An arginine, lying on a helix among valines and acidic side chains, marks this site on the Roadblock/LC7 domain-containing protein of Nitrosopumilus sp. The binder is a 113-residue nanobody, numbered sequentially rather than by an antibody scheme. All structures and changes in binding described here are predictions, not measurements.

Target sequence: MAEEISEYRVYEVRCKDVMEEEGVRFAGIIDESGKLLAGGFKPGVSPLEKDKEKFNRFLDRVIEISLRYEHKGTLGELNYVACRRDKVVLVSFPFPISKHLLLVSAEPNVSIEKLAEKICEIFGDSKLFSEWDMKTSN

Starting nanobody: DVQLQASGGGSVQAGGSLRLSCVASQNLPSRYLLGWYRQVPGSQRERVALIIEDFTGYAGSVEGRFTISRDNAKNSIYLQMNNLKPEDSAVYYCRASYRKSYWGQGTQVTVSS

A model of the two together, with the target as the first chain:
Amino acid sequence: MAEEISEYRVYEVRCKDVMEEEGVRFAGIIDESGKLLAGGFKPGVSPLEKDKEKFNRFLDRVIEISLRYEHKGTLGELNYVACRRDKVVLVSFPFPISKHLLLVSAEPNVSIEKLAEKICEIFGDSKLFSEWDMKTSN
Amino acid sequence: DVQLQASGGGSVQAGGSLRLSCVASQNLPSRYLLGWYRQVPGSQRERVALIIEDFTGYAGSVEGRFTISRDNAKNSIYLQMNNLKPEDSAVYYCRASYRKSYWGQGTQVTVSS
Repeated sequence: MAEEISEYRVYEVRCKDVMEEEGVRFAGIIDESGKLLAGGFKPGVSPLEKDKEKFNRFLDRVIEISLRYEHKGTLGELNYVACRRDKVVLVSFPFPISKHLLLVSAEPNVSIEKLAEKICEIFGDSKLFSEWDMKTSN
Repeated sequence: DVQLQASGGGSVQAGGSLRLSCVASQNLPSRYLLGWYRQVPGSQRERVALIIEDFTGYAGSVEGRFTISRDNAKNSIYLQMNNLKPEDSAVYYCRASYRKSYWGQGTQVTVSS
């Protein structure tokens, strides 16, 4: 019997595609509570931060900036937030309707603009998050 | 750009069956989200069936009666429609989505009581 497609199945496939991009370490869809709904670390890759409490606090800050404290209206919609650190590049893409976040981590030498462009290609650029962020509407 | 050509529509009495076909102008790798949608004039286009990799999904109104499948060798997507009802009458469109969405031209299905 065929399984019913949930949007999380589509997210899993797209996260796998993102993890195939050069330098990507992690690609996952997380909810407002920080729960991983789809994706994860590329096979064979370990988290740089192993302390769970530190990781959760960091994740909470990313969620705050990307989903909760965005500047709507005069500045337009938030497309992504990027952070370049000495050991890692982090990029987050908000799914504002479902209140989900696509989080990607990558090696520090990646081009953030090129990586973000590829991620938008993989998730459908012109409808990147509206087409996949429709599970609560028909 | 991907071009999709839908066919297989027609008129059938309630309880009958039809098989829709959609041929793509190029290969559609398994990462493409493929599907069938339908539209009655004056209404929004609604999702009927989806397939990505080995996973399928159906609208509740057609579950158990319709089956989506794909044949990669023929660049084709199919919709087997069994036990058809008058409310299944619509124009059926195939869709392929990866980065962009590509739509077929539609094929009319008419089910008479």

Initially, Arg31 in the binder's CDR1 forms a salt bridge with target Asp17. In CDR2, Ile52 rests against target Ile5, Val10 and Val13, while Thr56 hydrogen-bonds to the target's N-terminal backbone. CDR3 reaches target Arg14, Glu121, Ile122 and Glu131.

## Candidate 1

Modeling suggests that, upon Y58S/Y98R/R99Y, the binder gains affinity. In CDR3, Arg98 trades the tyrosine's contacts with target Arg14 and Ile122 for a salt bridge to Asp17. Tyr99 settles against target Ile122, whereas the arginine lay against Glu121. CDR2 position 58 still only grazes target Glu4. The pose shifts, plausibly matching charge to charge and ring to hydrophobic surface. All three substitutions are kept.

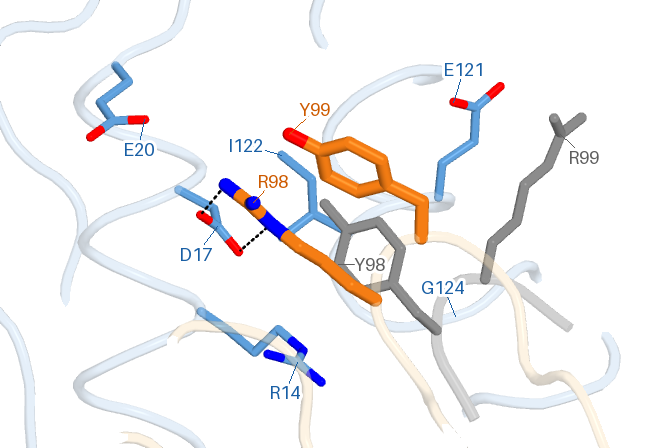
Y98R and R99Y near target Arg14, Asp17, Glu121 and Ile122, with old side chains gray, new ones orange and target residues blue. Dashes in these pictures mark polar contacts in a single prediction; the description keeps to bonds found in a majority of the models.

## Candidate 2

In this model, S30D/S97E appears to leave the nanobody better at binding. Glu97 in CDR3 preserves the serine's backbone hydrogen bond to target Arg14 and adds a salt bridge with it. This is the likelier source of the gain, since CDR1 position 30 has no lasting contact before or after. Both are carried forward.

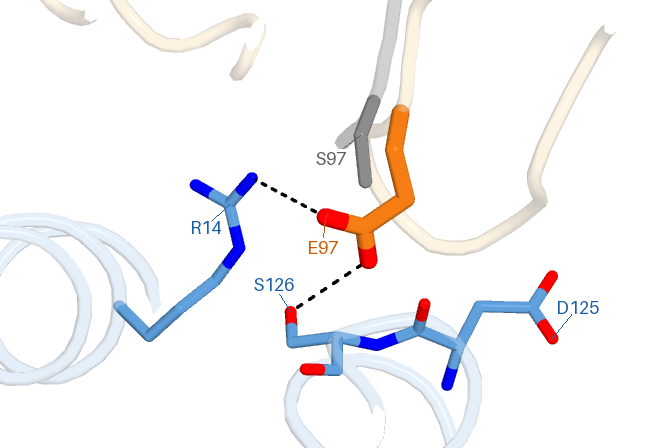
S97E with target Arg14, Asp125 and Ser126.

## Candidate 3

As a result of L33N/Y99E, much of the predicted affinity is lost. The variant cannot be placed reliably, so its contacts are unknown. Leu33 in CDR1 had touched target Val10 and Trp132, and Tyr99 had covered target Ile122. Polar replacements probably suit these hydrophobic surfaces poorly, and the pair is discarded.

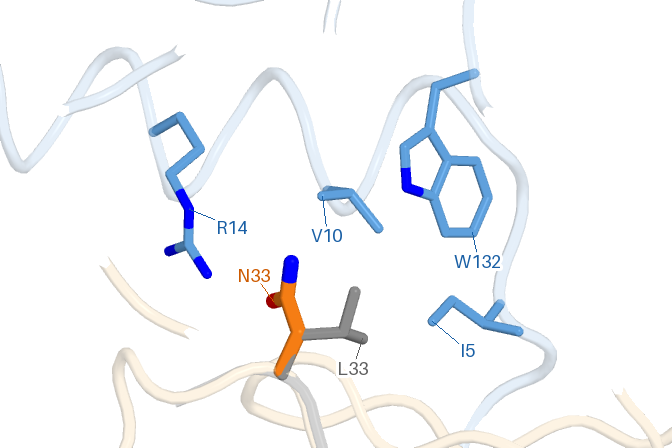
L33N, laid onto the earlier design's pose, with target Ile5, Val10, Arg14 and Trp132.

## Candidate 4

Here L50I keeps predicted binding about steady. Isoleucine at this CDR2 position meets target Trp132 just as leucine does, consistent with their similar size and hydrophobicity. A hydrogen bond from binder Tyr37 to target Glu131 disappears at no evident cost. Leu50 stays.

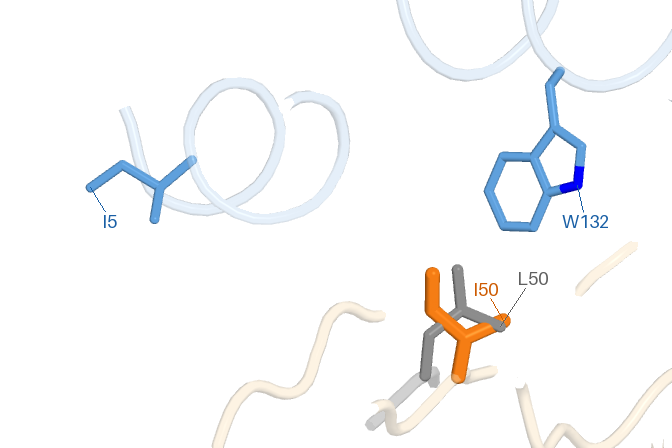
L50I with target Ile5 and Trp132.

## Candidate 5

In terms of modeled binding, I52P/T56I makes the nanobody far inferior to the best design so far. No dependable pose emerges. Ile52 had covered target Ile5, Val10 and Val13, and Thr56 had paired its backbone with target Glu3 and Ile5. Proline may distort CDR2 and disrupt both interactions, although the substitutions are not tested separately. Neither is kept.

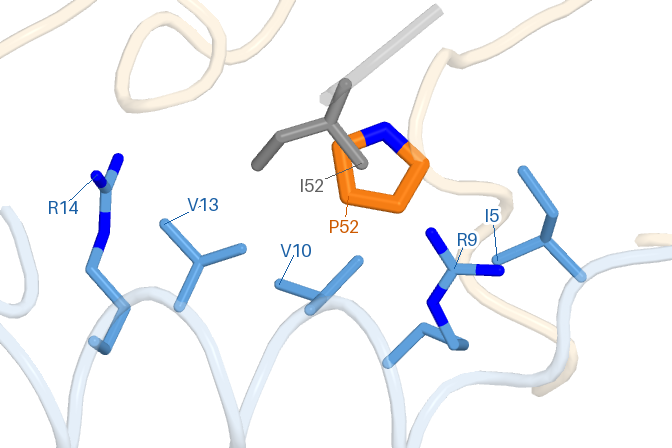
I52P with target Ile5, Arg9, Val10, Val13 and Arg14.

## Candidate 6

Under E53I/Y99H/S101R, predicted affinity goes down sharply. Glu53 in CDR2 had leaned on target Val13 and formed a salt bridge with Lys16, whereas isoleucine only brushes Val13. His99 still meets target Ile122, CDR3 position 101 remains without a stable contact, and the pose shifts. The lost charge pair is a plausible cause, and the set is dropped.

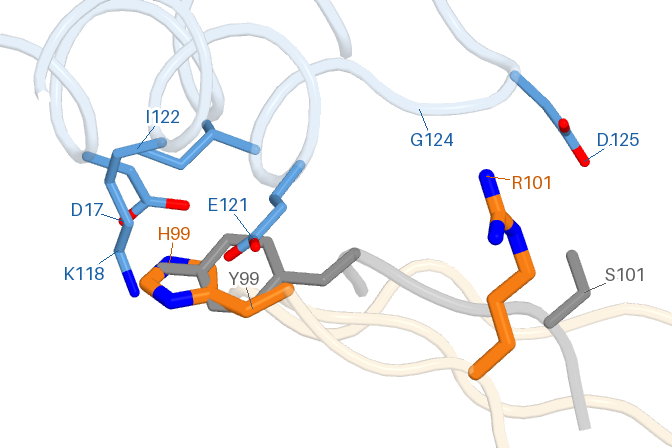
Y99H and S101R near target Asp17, Lys118, Glu121 and Ile122.

## Candidate 7

Modeling suggests that, upon L33I/R98K, the binder roughly retains its affinity. Ile33 keeps the leucine's contacts with target Val10 and Trp132 and adds Arg14. Lys98 gives up the arginine's salt bridges to target Asp17 and Glu20, merely skimming Arg14. Binder Leu50, Ile52 and Tyr99 newly touch target Ile5, Arg9 and Arg14, respectively, so extra packing may offset the lost charge pairing. The best design so far stands.

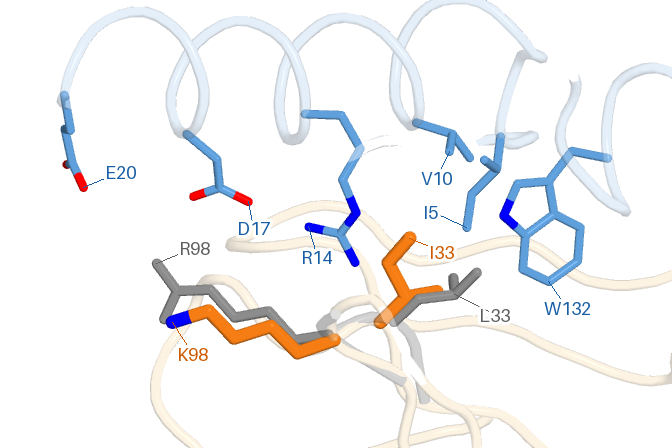
L33I and R98K with target Val10, Arg14, Asp17, Glu20 and Trp132.

## Candidate 8

In this model, I52V/D54G appears to leave the nanobody no better or worse at binding. The shorter Val52 holds target Val13 but no longer reaches Ile5 or Val10. Glycine removes the faint contact of CDR2 Asp54 with target Ala2 and Glu3. The contacts do not explain why reduced packing is tolerated. Neither substitution is adopted.

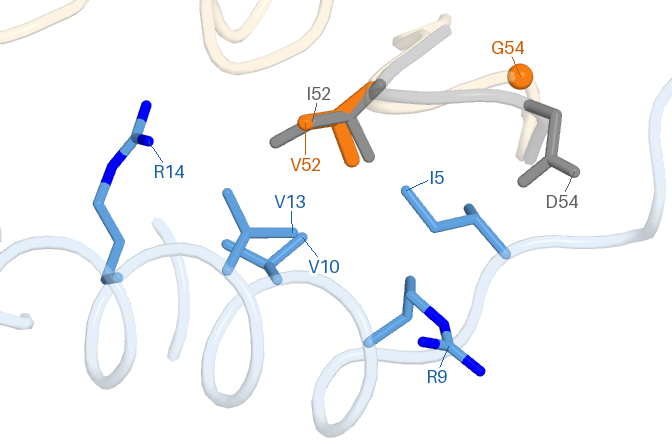
I52V and D54G near target Ile5, Val10 and Val13.

## Candidate 9

As a result of R98Y/Y99R, a large share of the computed affinity is lost. Restoring these starting residues replaces the salt bridges from Arg98 to target Asp17 and Glu20 with tyrosine contacts at Arg14 and Asp17, including a hydrogen bond to the latter. Arg99 keeps contact with target Ile122 and pairs with Glu121. However, the pose shifts, separating binder Arg31 from target Val13 and Lys16, and binder Leu33 from target Trp132. The order of charge and ring along CDR3 thus seems to matter, and the reversal is rejected.

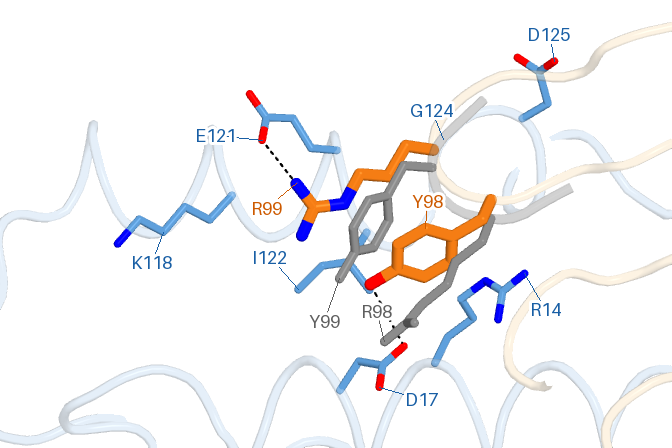
R98Y and Y99R with target Arg14, Asp17, Glu121 and Ile122.

## Candidate 10

Here P29S/L50S raises predicted binding. CDR1 position 29 makes no persistent contact either way, and Ser50 leaves target Trp132 to sit lightly beside Ile5. Binder Tyr37 and Arg95 release target Glu131. In exchange, framework Arg47 forms a salt bridge with target Glu4, Ser58 hydrogen-bonds backbone to backbone with target Glu3, and Tyr99 reaches target Asp17. The smaller residue at 50 may let the target's N-terminal loop settle closer. Both substitutions are retained.

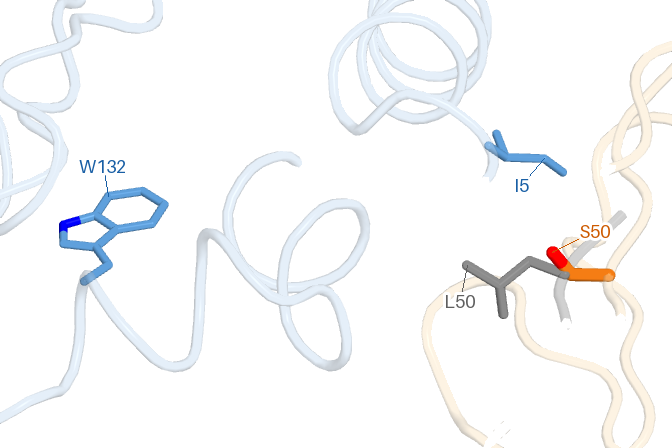
L50S with target Ile5 and Trp132.

## Candidate 11

For predicted binding, S58H/Y99N makes the nanobody inferior to the best design so far. His58 loses the serine's backbone hydrogen bond to target Glu3. Asn99 scarcely reaches target Glu121 and Ile122, whereas tyrosine lay against both as well as Asp17. Either loss could account for the decline, and neither substitution is kept.

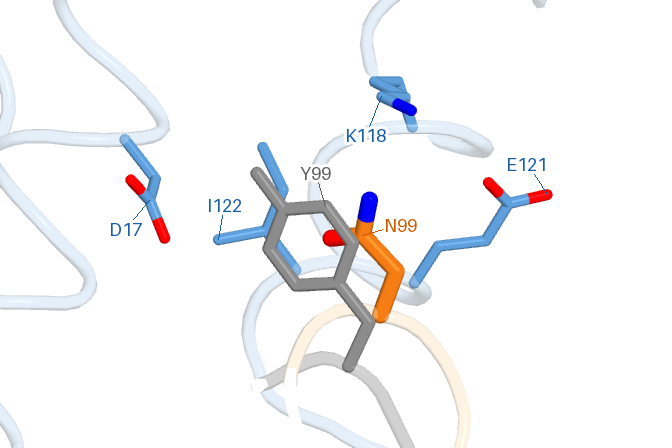
Y99N with target Asp17, Lys118, Glu121 and Ile122.

## Candidate 12

Under I51S, modeled affinity goes up. This CDR2 position has only marginal contact with target Ile5 before and after, but binder Ser58 gains a backbone hydrogen bond with target Glu4. The benefit is therefore probably indirect, with a smaller side chain letting CDR2 align along the target's loop. Ser51 is carried forward.

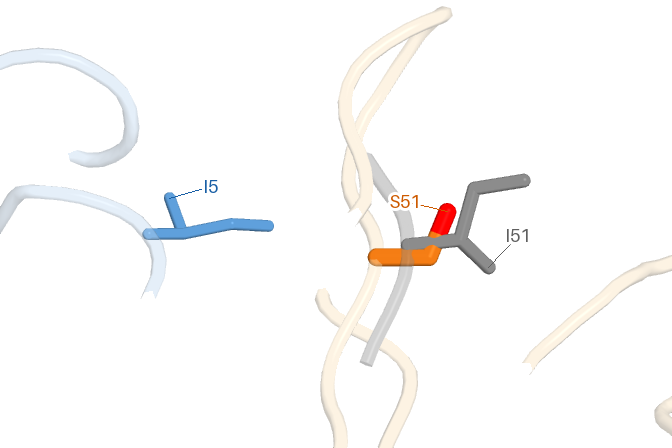
I51S with target Ile5.

## Candidate 13

Modeling suggests that, upon S51H/S58N/A59I, the binder loses much of its affinity. His51 remains at the fringe of target Ile5. Asn58 keeps the backbone bond to target Glu3 but loses that to Glu4, against which Ile59 now presses where alanine hardly reached. Added bulk in CDR2 may disturb the backbone pairing. All three are discarded.

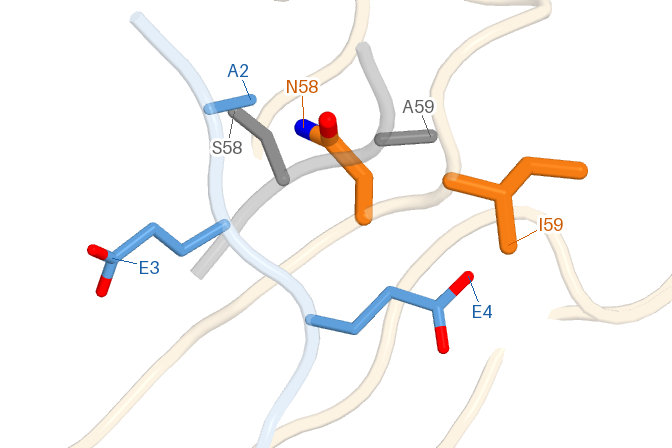
S58N and A59I with target Ala2, Glu3 and Glu4.

## Candidate 14

In this model, R31Q appears to leave the nanobody far worse at binding. Glutamine retains the contact with target Val13 and the backbone hydrogen bond to Arg14, but loses the Lys16 contact and the salt bridges to Asp17 and Glu20. Binder Tyr99 also parts from target Asp17. This lone substitution suggests that the acidic patch needs a positive partner here, and Arg31 stays.

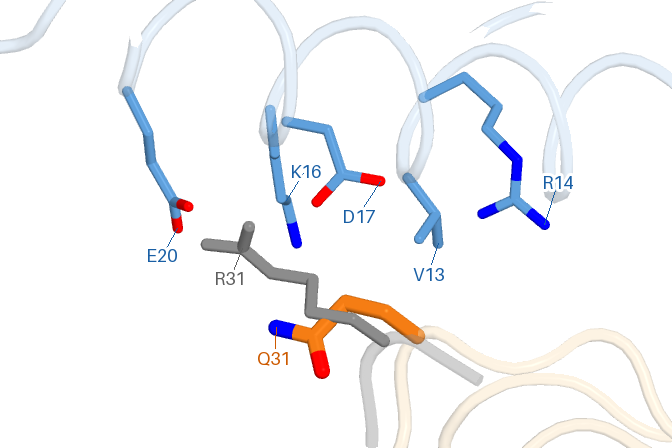
R31Q with target Val13, Arg14, Lys16, Asp17 and Glu20.

## Candidate 15

As a result of R31K/S50A, predicted affinity is substantially reduced. Lys31 keeps the backbone bond to target Arg14 and the salt bridge to Asp17, but misses Glu20, Val13 and Lys16. Ala50 sits more firmly against target Ile5 than serine does, yet binder Ile52 loses target Ile5 and Val10, and binder Arg47 loses target Glu4. Lysine may be unable to span the acids as arginine's broad guanidinium group does, though Ala50 could share responsibility. Neither is kept.

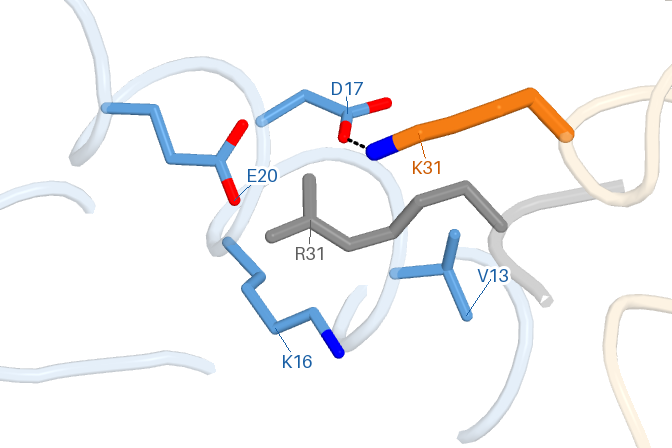
R31K with target Val13, Lys16, Asp17 and Glu20.

## Design preferences

The best design overall is candidate 12, carrying P29S/S30D/L50S/I51S/Y58S/S97E/Y98R/R99Y. Its interface is modeled with confidence, and it is predicted to bind far better than the starting nanobody.

Final sequence: DVQLQASGGGSVQAGGSLRLSCVASQNLSDRYLLGWYRQVPGSQRERVASSIEDFTGSAGSVEGRFTISRDNAKNSIYLQMNNLKPEDSAVYYCRAERYKSYWGQGTQVTVSS

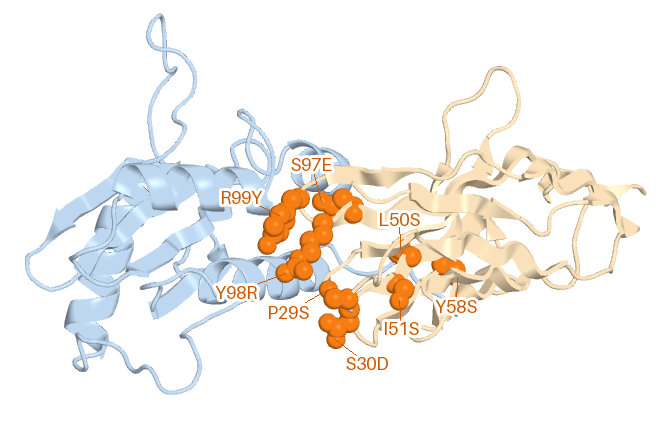
The final complex, with the target pale blue, the binder pale orange and side chains that differ from the start as orange spheres.

The predictions favor arginine at binder position 31, facing target Asp17 and Glu20, supported by Arg98 at Asp17 and a tyrosine at 99 spanning target Asp17 and Ile122. Binder Glu53 and Arg47 complement target Lys16 and Glu4. Glu97 holds its backbone bond to target Arg14, although its salt bridge is absent from the final model.

Hydrophobic side chains at binder positions 33 and 52 suit the target's Ile5, Val10 and Val13 patch, with some latitude in shape, while binder Phe55 rests on target Arg9. Serines at 50, 51 and 58 accompany backbone pairing with target Glu3 and Glu4, whereas contacts with target Glu131 and Trp132 appear dispensable.

The predictions most clearly disfavor replacing Arg31 with glutamine or exchanging Arg98 and Tyr99. Combined substitutions also argue, less directly, against lysine at 31, asparagine at 33, proline at 52, loss of the acid at 53, smaller polar residues at 99 and added bulk at 51, 58 and 59.